User: Which surface of the target does this binder cover? The target is a DNA-binding MarR family transcriptional regulator from Xylanibacterium ulmi, and the binder is an 86-residue minibinder.

Target sequence: MTYAKDMASGTTLVQDSLASELRVSVGRFVRRLRSERGEADLPDAQFGVLTSLLRHGDQTPGALAQHERVKPPSMTRTVNALTELGMVEKVEHPTDGRLVLVRVTDTGRREVEETRRRRDAWLTGQLDGLRAKDRELLERASALLADLASG

Starting binder sequence: MTPEEKHEKLVKKFDVLMDERIAEKKEQGVKYLKDSKFSKEEISQAKDLKEELNEFEDELDEADIDDNEIYQEIEVMVFTLGKISN

Predicted structure:
Amino acid sequence: MTYAKDMASGTTLVQDSLASELRVSVGRFVRRLRSERGEADLPDAQFGVLTSLLRHGDQTPGALAQHERVKPPSMTRTVNALTELGMVEKVEHPTDGRLVLVRVTDTGRREVEETRRRRDAWLTGQLDGLRAKDRELLERASALLADLASG
Amino acid sequence: MTPEEKHEKLVKKFDVLMDERIAEKKEQGVKYLKDSKFSKEEISQAKDLKEELNEFEDELDEADIDDNEIYQEIEVMVFTLGKISN
């Protein structure tokens, strides 16, 4: 693709560039939002695990990996880190003693609630600083991104 | 070194550090790493690895790498190291 750009046309880049630019810029935006709130906010992977547990109840690490669409070693690392931070605990499965369930603690529950509050408050403040037409643009972009993520 | 090879190297360094810190936590009789006491050298080691991970994330951004799982793993490690490098 890159050498095809050199051979064919600079203007053809618009379609390929948009996909690459969107991927990079959205990723950087999300990481910057987290960084701007400081290191006190949970990473998305850990926040996702805690919210999944709050929504669906206790789960095995395997079920969590499937729900969050991550590979098992990555989920094991995320759960172990949360355990060492006191935000989850491992408990015995009620009907199969060979299985381990991950359960959110009171500390983990409070951290999710505080993270949501901080993120909503900060982002709302940032959006209030935009011109009306830029807010409208973001509303349309948000709808498109939601549709793309659902596909 | 490829991004994948560098990622594996950093994950191994993180896992080794965490195993060492967990062993020390157990000697202290403390339940969680975040409540443990570590030496100046141990805190510096955790800070150094955290900085290596942050630099690696910047390198991935500059190289236009599209691997969300690598980024997510880096963020978990950076957050955890931040909590034990007081």

Advisor: It covers a mostly helical surface, including target residues L42 to Q46 and K71 to G86. The binder's first helix meets target R77 and E84, the following loop runs along E84 to G86, and its third helix lies across P43, Q46, S74 and L85. Acidic binder residues also reach target R23, R28 and R31. All structures and binding outcomes here are computed predictions, not measurements.

User: The first variant changes the binder from L to V at position 33 and E to M at position 73. Does it hold the target more tightly?

Advisor: Seemingly yes; its predicted grip tightens. In the binder's loop, V33 keeps the backbone hydrogen bonding and packing that leucine has with target E84. On the third helix, E73 hydrogen-bonds to target S74 and forms a salt bridge with R77, whereas M73 simply rests against both. Binder V11, M18 and T80 also gain contact with target R77, E84 and A81, respectively. Neither substitution can take sole credit. Both carry forward into the reference, meaning the best design so far.

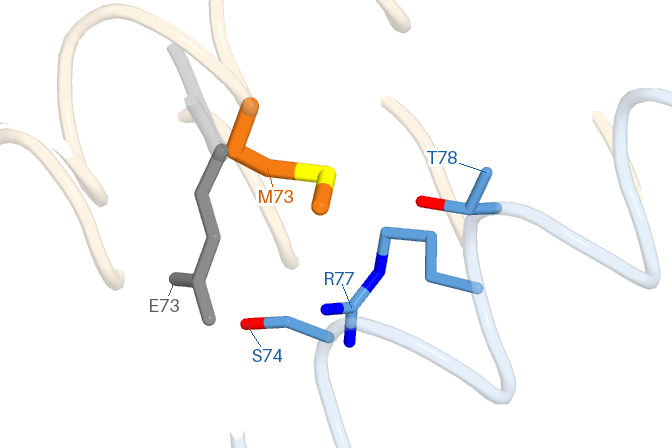
E to M at position 73 beside target S74, R77 and T78, with the old side chain gray, the new one orange and target residues blue. These views use one predicted model apiece and draw its polar contacts as dashes; the text follows the consensus of the predictions, so the two can differ.

User: Label T to L at position 80 as a gain, a loss or neutral for binding.

Advisor: A large predicted loss. T80, on the binder's third helix, sits against target A81, and the leucine variant has no reliable placement. A spot so close to the target helix may lack room for a longer side chain. T80 stays.

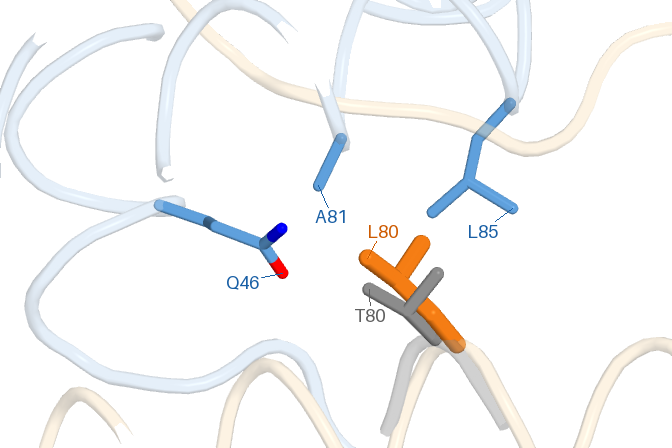
T to L at position 80, overlaid on the reference pose near target Q46, A81 and L85.

User: Tell me plainly whether F to L at position 14 with E to S at position 75 helps or harms binding.

Advisor: It harms predicted binding severely. In the reference, first-helix F14 lies against target R77, while third-helix E75 touches target P43 and forms a salt bridge with R34. The variant yields no dependable complex. Losing an aromatic face beside one arginine or a negative charge beside the other could be responsible.

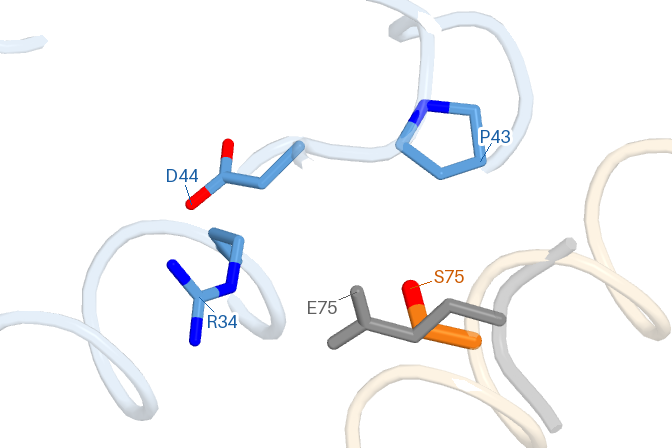
E to S at position 75, overlaid on the reference pose near target R34, P43 and D44.

User: Does V to L at position 11 with E to L at position 69 improve affinity?

Advisor: No, predicted affinity drops sharply. Binder V11, on the first helix, touches target R77. Binder E69, on the third, forms a salt bridge with target K71 and a hydrogen bond with S74. A leucine side chain can make neither bond, which may matter, but the variant's position is too uncertain to assign blame.

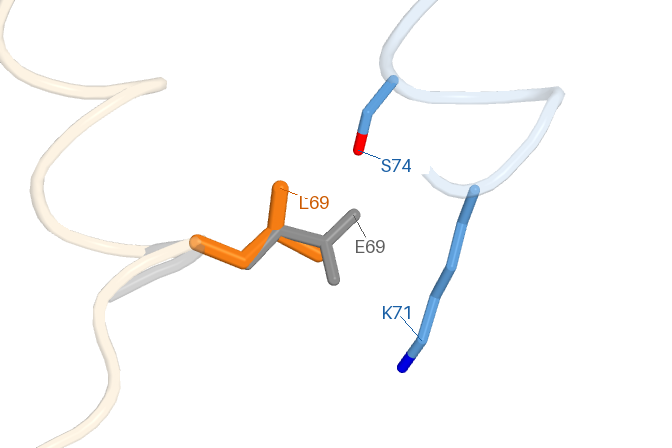
E to L at position 69, overlaid on the reference pose near target K71 and S74.

User: Is K to I at position 34 with E to G at position 75 expected to keep, gain or lose binding?

Advisor: It is expected to lose a great deal. The binder's loop residue K34 leans on target L85, and E75 pairs with target R34. No convincing bound arrangement emerges for the variant. Glycine removes the charge and can weaken a helix, though both variants that replace E75 carry another substitution, so its role remains unproven.

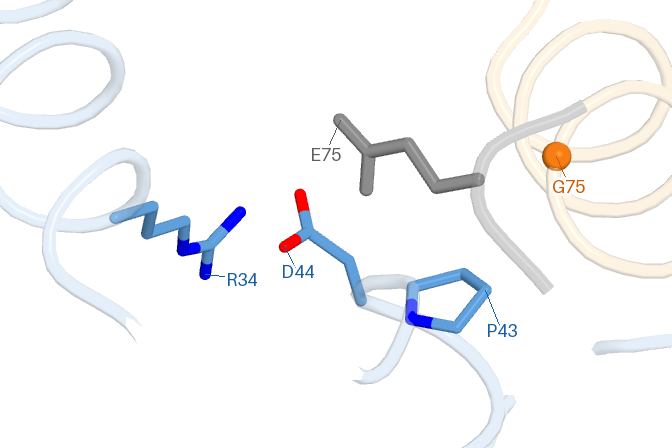
E to G at position 75, with target R34, P43 and D44.

User: Where does Y to I at position 32 with E to F at position 69 stand relative to the reference?

Advisor: Far behind in predicted binding. Y32, in the binder's loop, covers target E84 and G86, and E69 bonds with target K71 and S74. The variant cannot be placed with confidence. Isoleucine lacks tyrosine's broad ring and phenylalanine lacks glutamate's polar tip, so either could contribute.

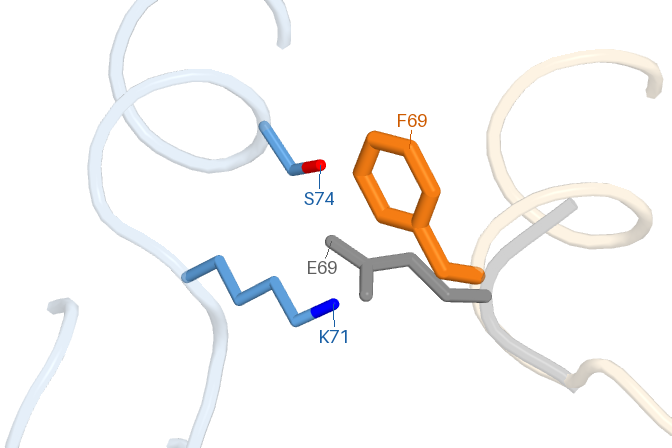
E to F at position 69, overlaid on the reference pose near target K71 and S74.

User: Does the variant with I to K at position 22 and V to L at position 33 hold on more tightly?

Advisor: Seemingly not; its modelled grip loosens. First-helix I22 presses against target E84, but K22 finds no lasting partner, despite its complementary charge. Binder L33 retains the backbone-to-backbone hydrogen bond with E84 but loses the other hydrogen bonding there. Binder M18 and T80 also part from target E84 and A81. Those contacts first appear alongside V33, suggesting that valine helps seat the binder, although this variant does not isolate it.

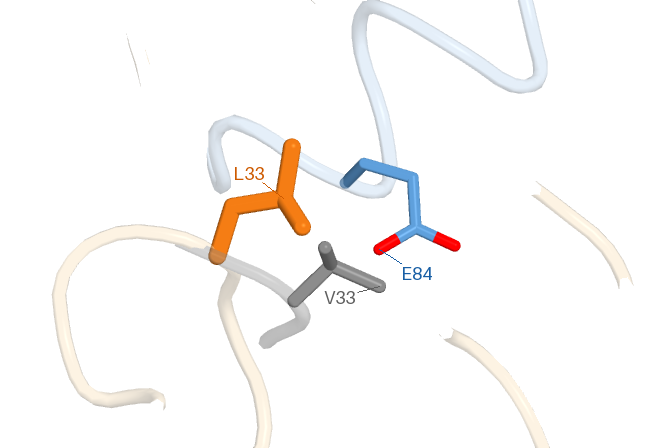
V to L at position 33 beside target E84, with the reference overlaid on the variant's pose.

User: Is F to L at position 79 a gain, a loss or neutral?

Advisor: A large loss in computed binding. F79, on the binder's third helix, nestles among target D41, L42, P43, L85 and M87, linking two stretches of the site. With leucine, no trustworthy pose emerges. As this is the only substitution, hydrophobicity alone seems insufficient here, and the ring's size and shape probably matter.

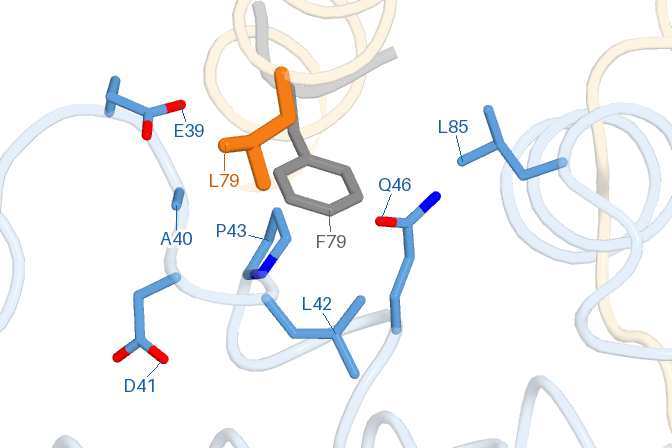
F to L at position 79, overlaid on the reference pose near target D41, L42, P43 and L85.

User: Does V to P at position 33 with F to W at position 79 help or harm?

Advisor: It harms predicted binding. Binder W79 keeps phenylalanine's neighbors, adds target Q46 and E111, and hydrogen-bonds to the backbone of E39 and D41. Binder I22 also reaches target N80. However, P33 loses valine's hold on target E84. Proline has no backbone NH to donate, so damage at the loop may outweigh the added contacts. Tryptophan's own effect remains unknown.

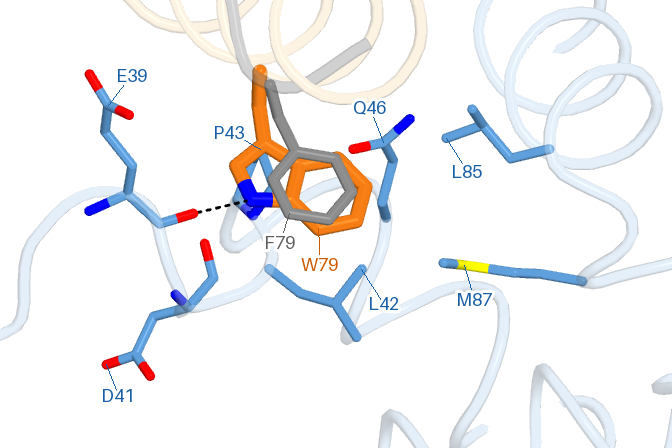
F to W at position 79, with target E39, D41, L42, P43, Q46, L85 and M87.

User: Does affinity improve with Y to F at position 32 and V to F at position 76?

Advisor: No, computed affinity falls steeply. Binder Y32 lies over target E84 and G86, and third-helix V76 meets target Q46. Position 32 loses only a hydroxyl while position 76 gains considerable bulk, so crowding is a plausible cause. Without a well-defined complex for the variant, that is only an inference.

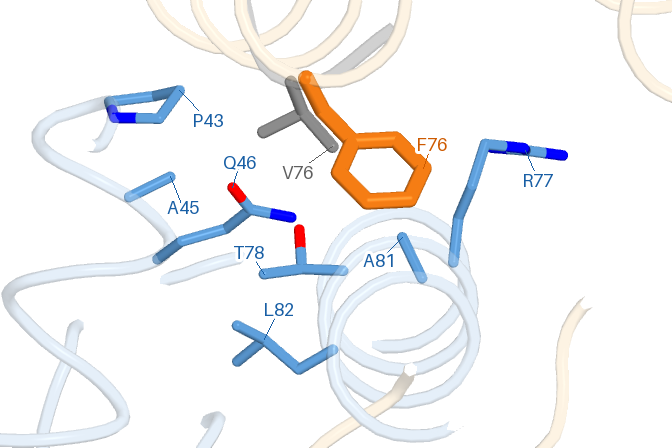
V to F at position 76, overlaid on the reference pose near target Q46, T78 and A81.

User: Should V to S at position 33 with E to I at position 69 keep, gain or lose binding?

Advisor: It is predicted to lose heavily, with no clear bound position. Serine offers less nonpolar surface to target E84 than valine does, and isoleucine cannot reproduce glutamate's bonds to target K71 and S74. Leucine, phenylalanine and isoleucine at binder position 69 all accompany large losses, which suggests a need for polarity, though each comes with a second substitution.

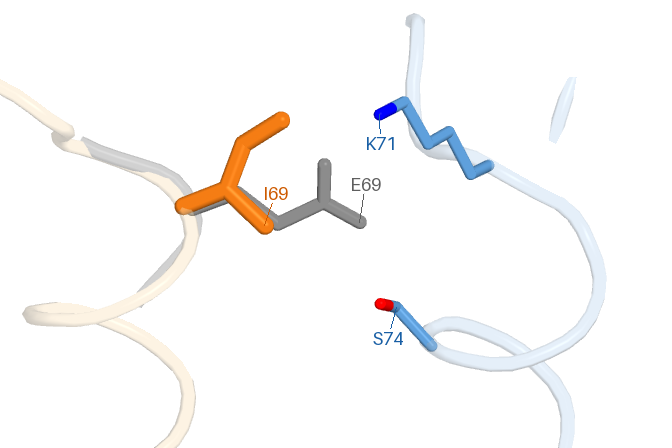
E to I at position 69, overlaid on the reference pose near target K71 and S74.

User: Where does K to R at position 25 with M to Q at position 73 stand?

Advisor: Ahead of the reference in predicted binding. On the binder's first helix, R25 preserves lysine's salt bridge with target E84. Where M73 only rests against target S74 and R77, Q73 hydrogen-bonds to R77, T78 and the backbone of S74. Binder E69 gains packing against target V70 and S74, as does binder E57 against target R31. Glutamine's amide both donates and accepts hydrogen bonds, which plausibly suits this polar patch, though arginine may contribute too. Both substitutions enter the reference.

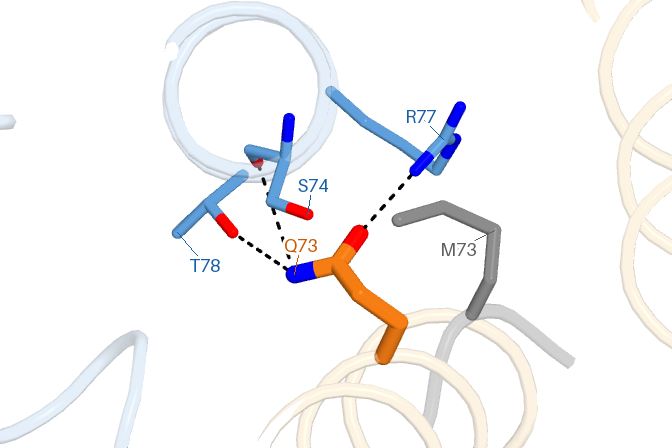
M to Q at position 73, with target S74, R77 and T78.

User: Does F to K at position 79 give a tighter hold?

Advisor: Seemingly not; the predicted grip loosens greatly. Binder F79 fits against the nonpolar side chains of target L42, P43, L85 and M87, and the lysine variant has no reliable placement. A flexible, charged chain probably fills that space poorly, even with target D41 nearby.

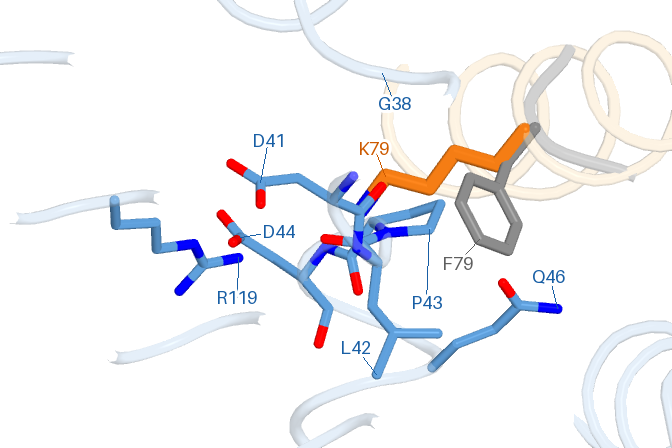
F to K at position 79, overlaid on the reference pose near target D41, L42, P43 and Q46.

User: Label V to A at position 11 as a gain, a loss or neutral.

Advisor: A predicted gain. V11, on the binder's first helix, rests against target R77, whereas alanine only grazes it. The contacts do not explain the improvement. A smaller side chain might leave the arginine more room, which would also fit the poor showing of the variant containing L11. A11 joins the reference.

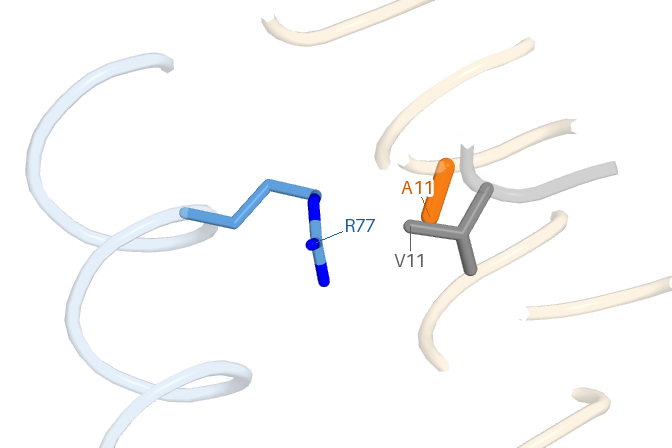
V to A at position 11, with target R77.

User: Does N to E at position 68 with F to K at position 79 help or harm?

Advisor: It harms modelled binding badly. N68, on the binder's third helix, has no persistent target partner, while F79 contacts target D41, L42, P43 and L85. The variant gives no credible complex. Lysine at position 79 is already very damaging alone, so it probably accounts for the loss, and E68 does not rescue it.

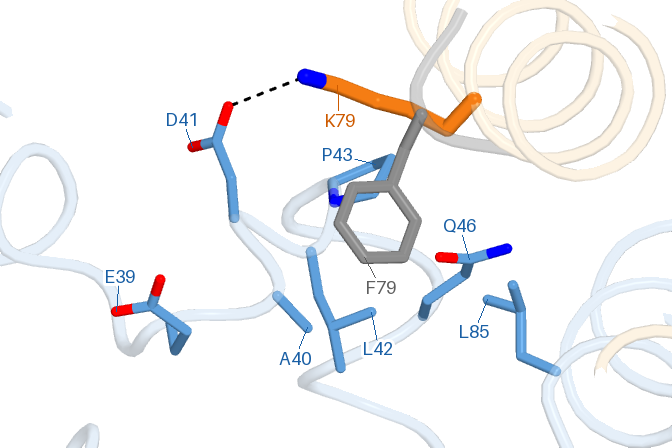
F to K at position 79, with target D41, L42, P43 and L85.

User: Does Q to G at position 72 improve affinity?

Advisor: No, predicted affinity is about steady. Q72, on the binder's third helix, touches target A45, and glycine scarcely reaches it. That contact appears to contribute little. The reference keeps Q72.

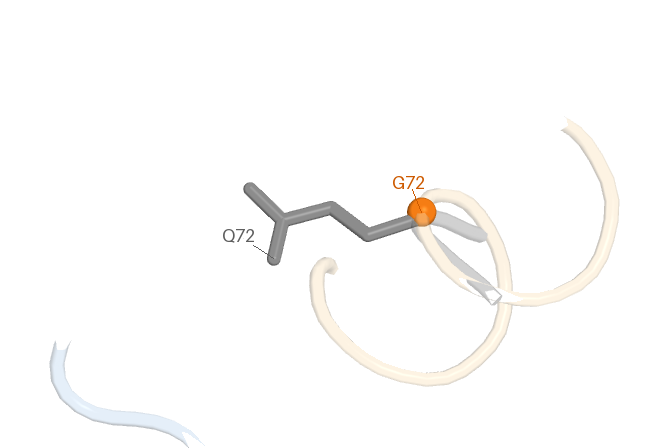
Q to G at position 72, with the reference overlaid on the variant's pose and no target residue close enough to draw.

User: Is V to F at position 33 expected to keep, gain or lose binding?

Advisor: It is expected to lose binding. F33 still touches target E84, but valine's backbone hydrogen bonding is gone. Binder K34 also loses its backbone bond to E84, and binder M18 and Y32 no longer rest against that residue. The bulky ring probably pushes the loop out of alignment, so V33 stays.

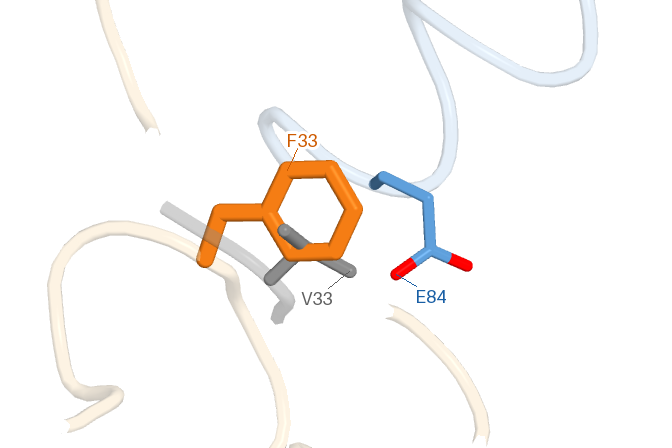
V to F at position 33 beside target E84, with the reference overlaid on the variant's pose.

User: Which design is best overall?

Advisor: It combines V to A at position 11, K to R at position 25, L to V at position 33 and E to Q at position 73, reached by way of methionine. Its predicted binding is far better than the starting design's, and its interface is modelled with confidence.

Final binder sequence: MTPEEKHEKLAKKFDVLMDERIAERKEQGVKYVKDSKFSKEEISQAKDLKEELNEFEDELDEADIDDNEIYQQIEVMVFTLGKISN

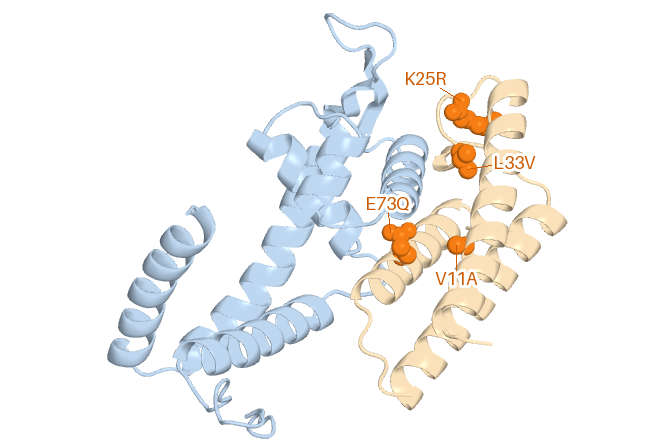
The whole final complex, with the target pale blue, the binder pale orange and side chains that differ from the start as orange spheres.

User: What does this target want from a binder?

Advisor: The predictions favor an aromatic ring at binder position 79, with phenylalanine spanning target L42, P43 and L85, and a compact neighbor, T80, against target A81. They also favor surrounding target E84 with packing from binder M18, I22 and Y32, a positive charge at position 25, and backbone hydrogen bonds from V33 and K34.

Along target K71 to T78, they favor hydrogen-bonding side chains at binder positions 69 and 73, namely glutamate and glutamine, although that evidence comes from paired substitutions. Target R77 is held by binder F14 and D15, with a small alanine preferred at position 11. Binder position 72 appears tolerant.

The clearest things to avoid are leucine or lysine at position 79, leucine at 80 and phenylalanine at 33. With less certainty, the predictions also disfavor proline at 33, hydrophobic residues at 69, extra bulk at 76 and removing the glutamate at 75.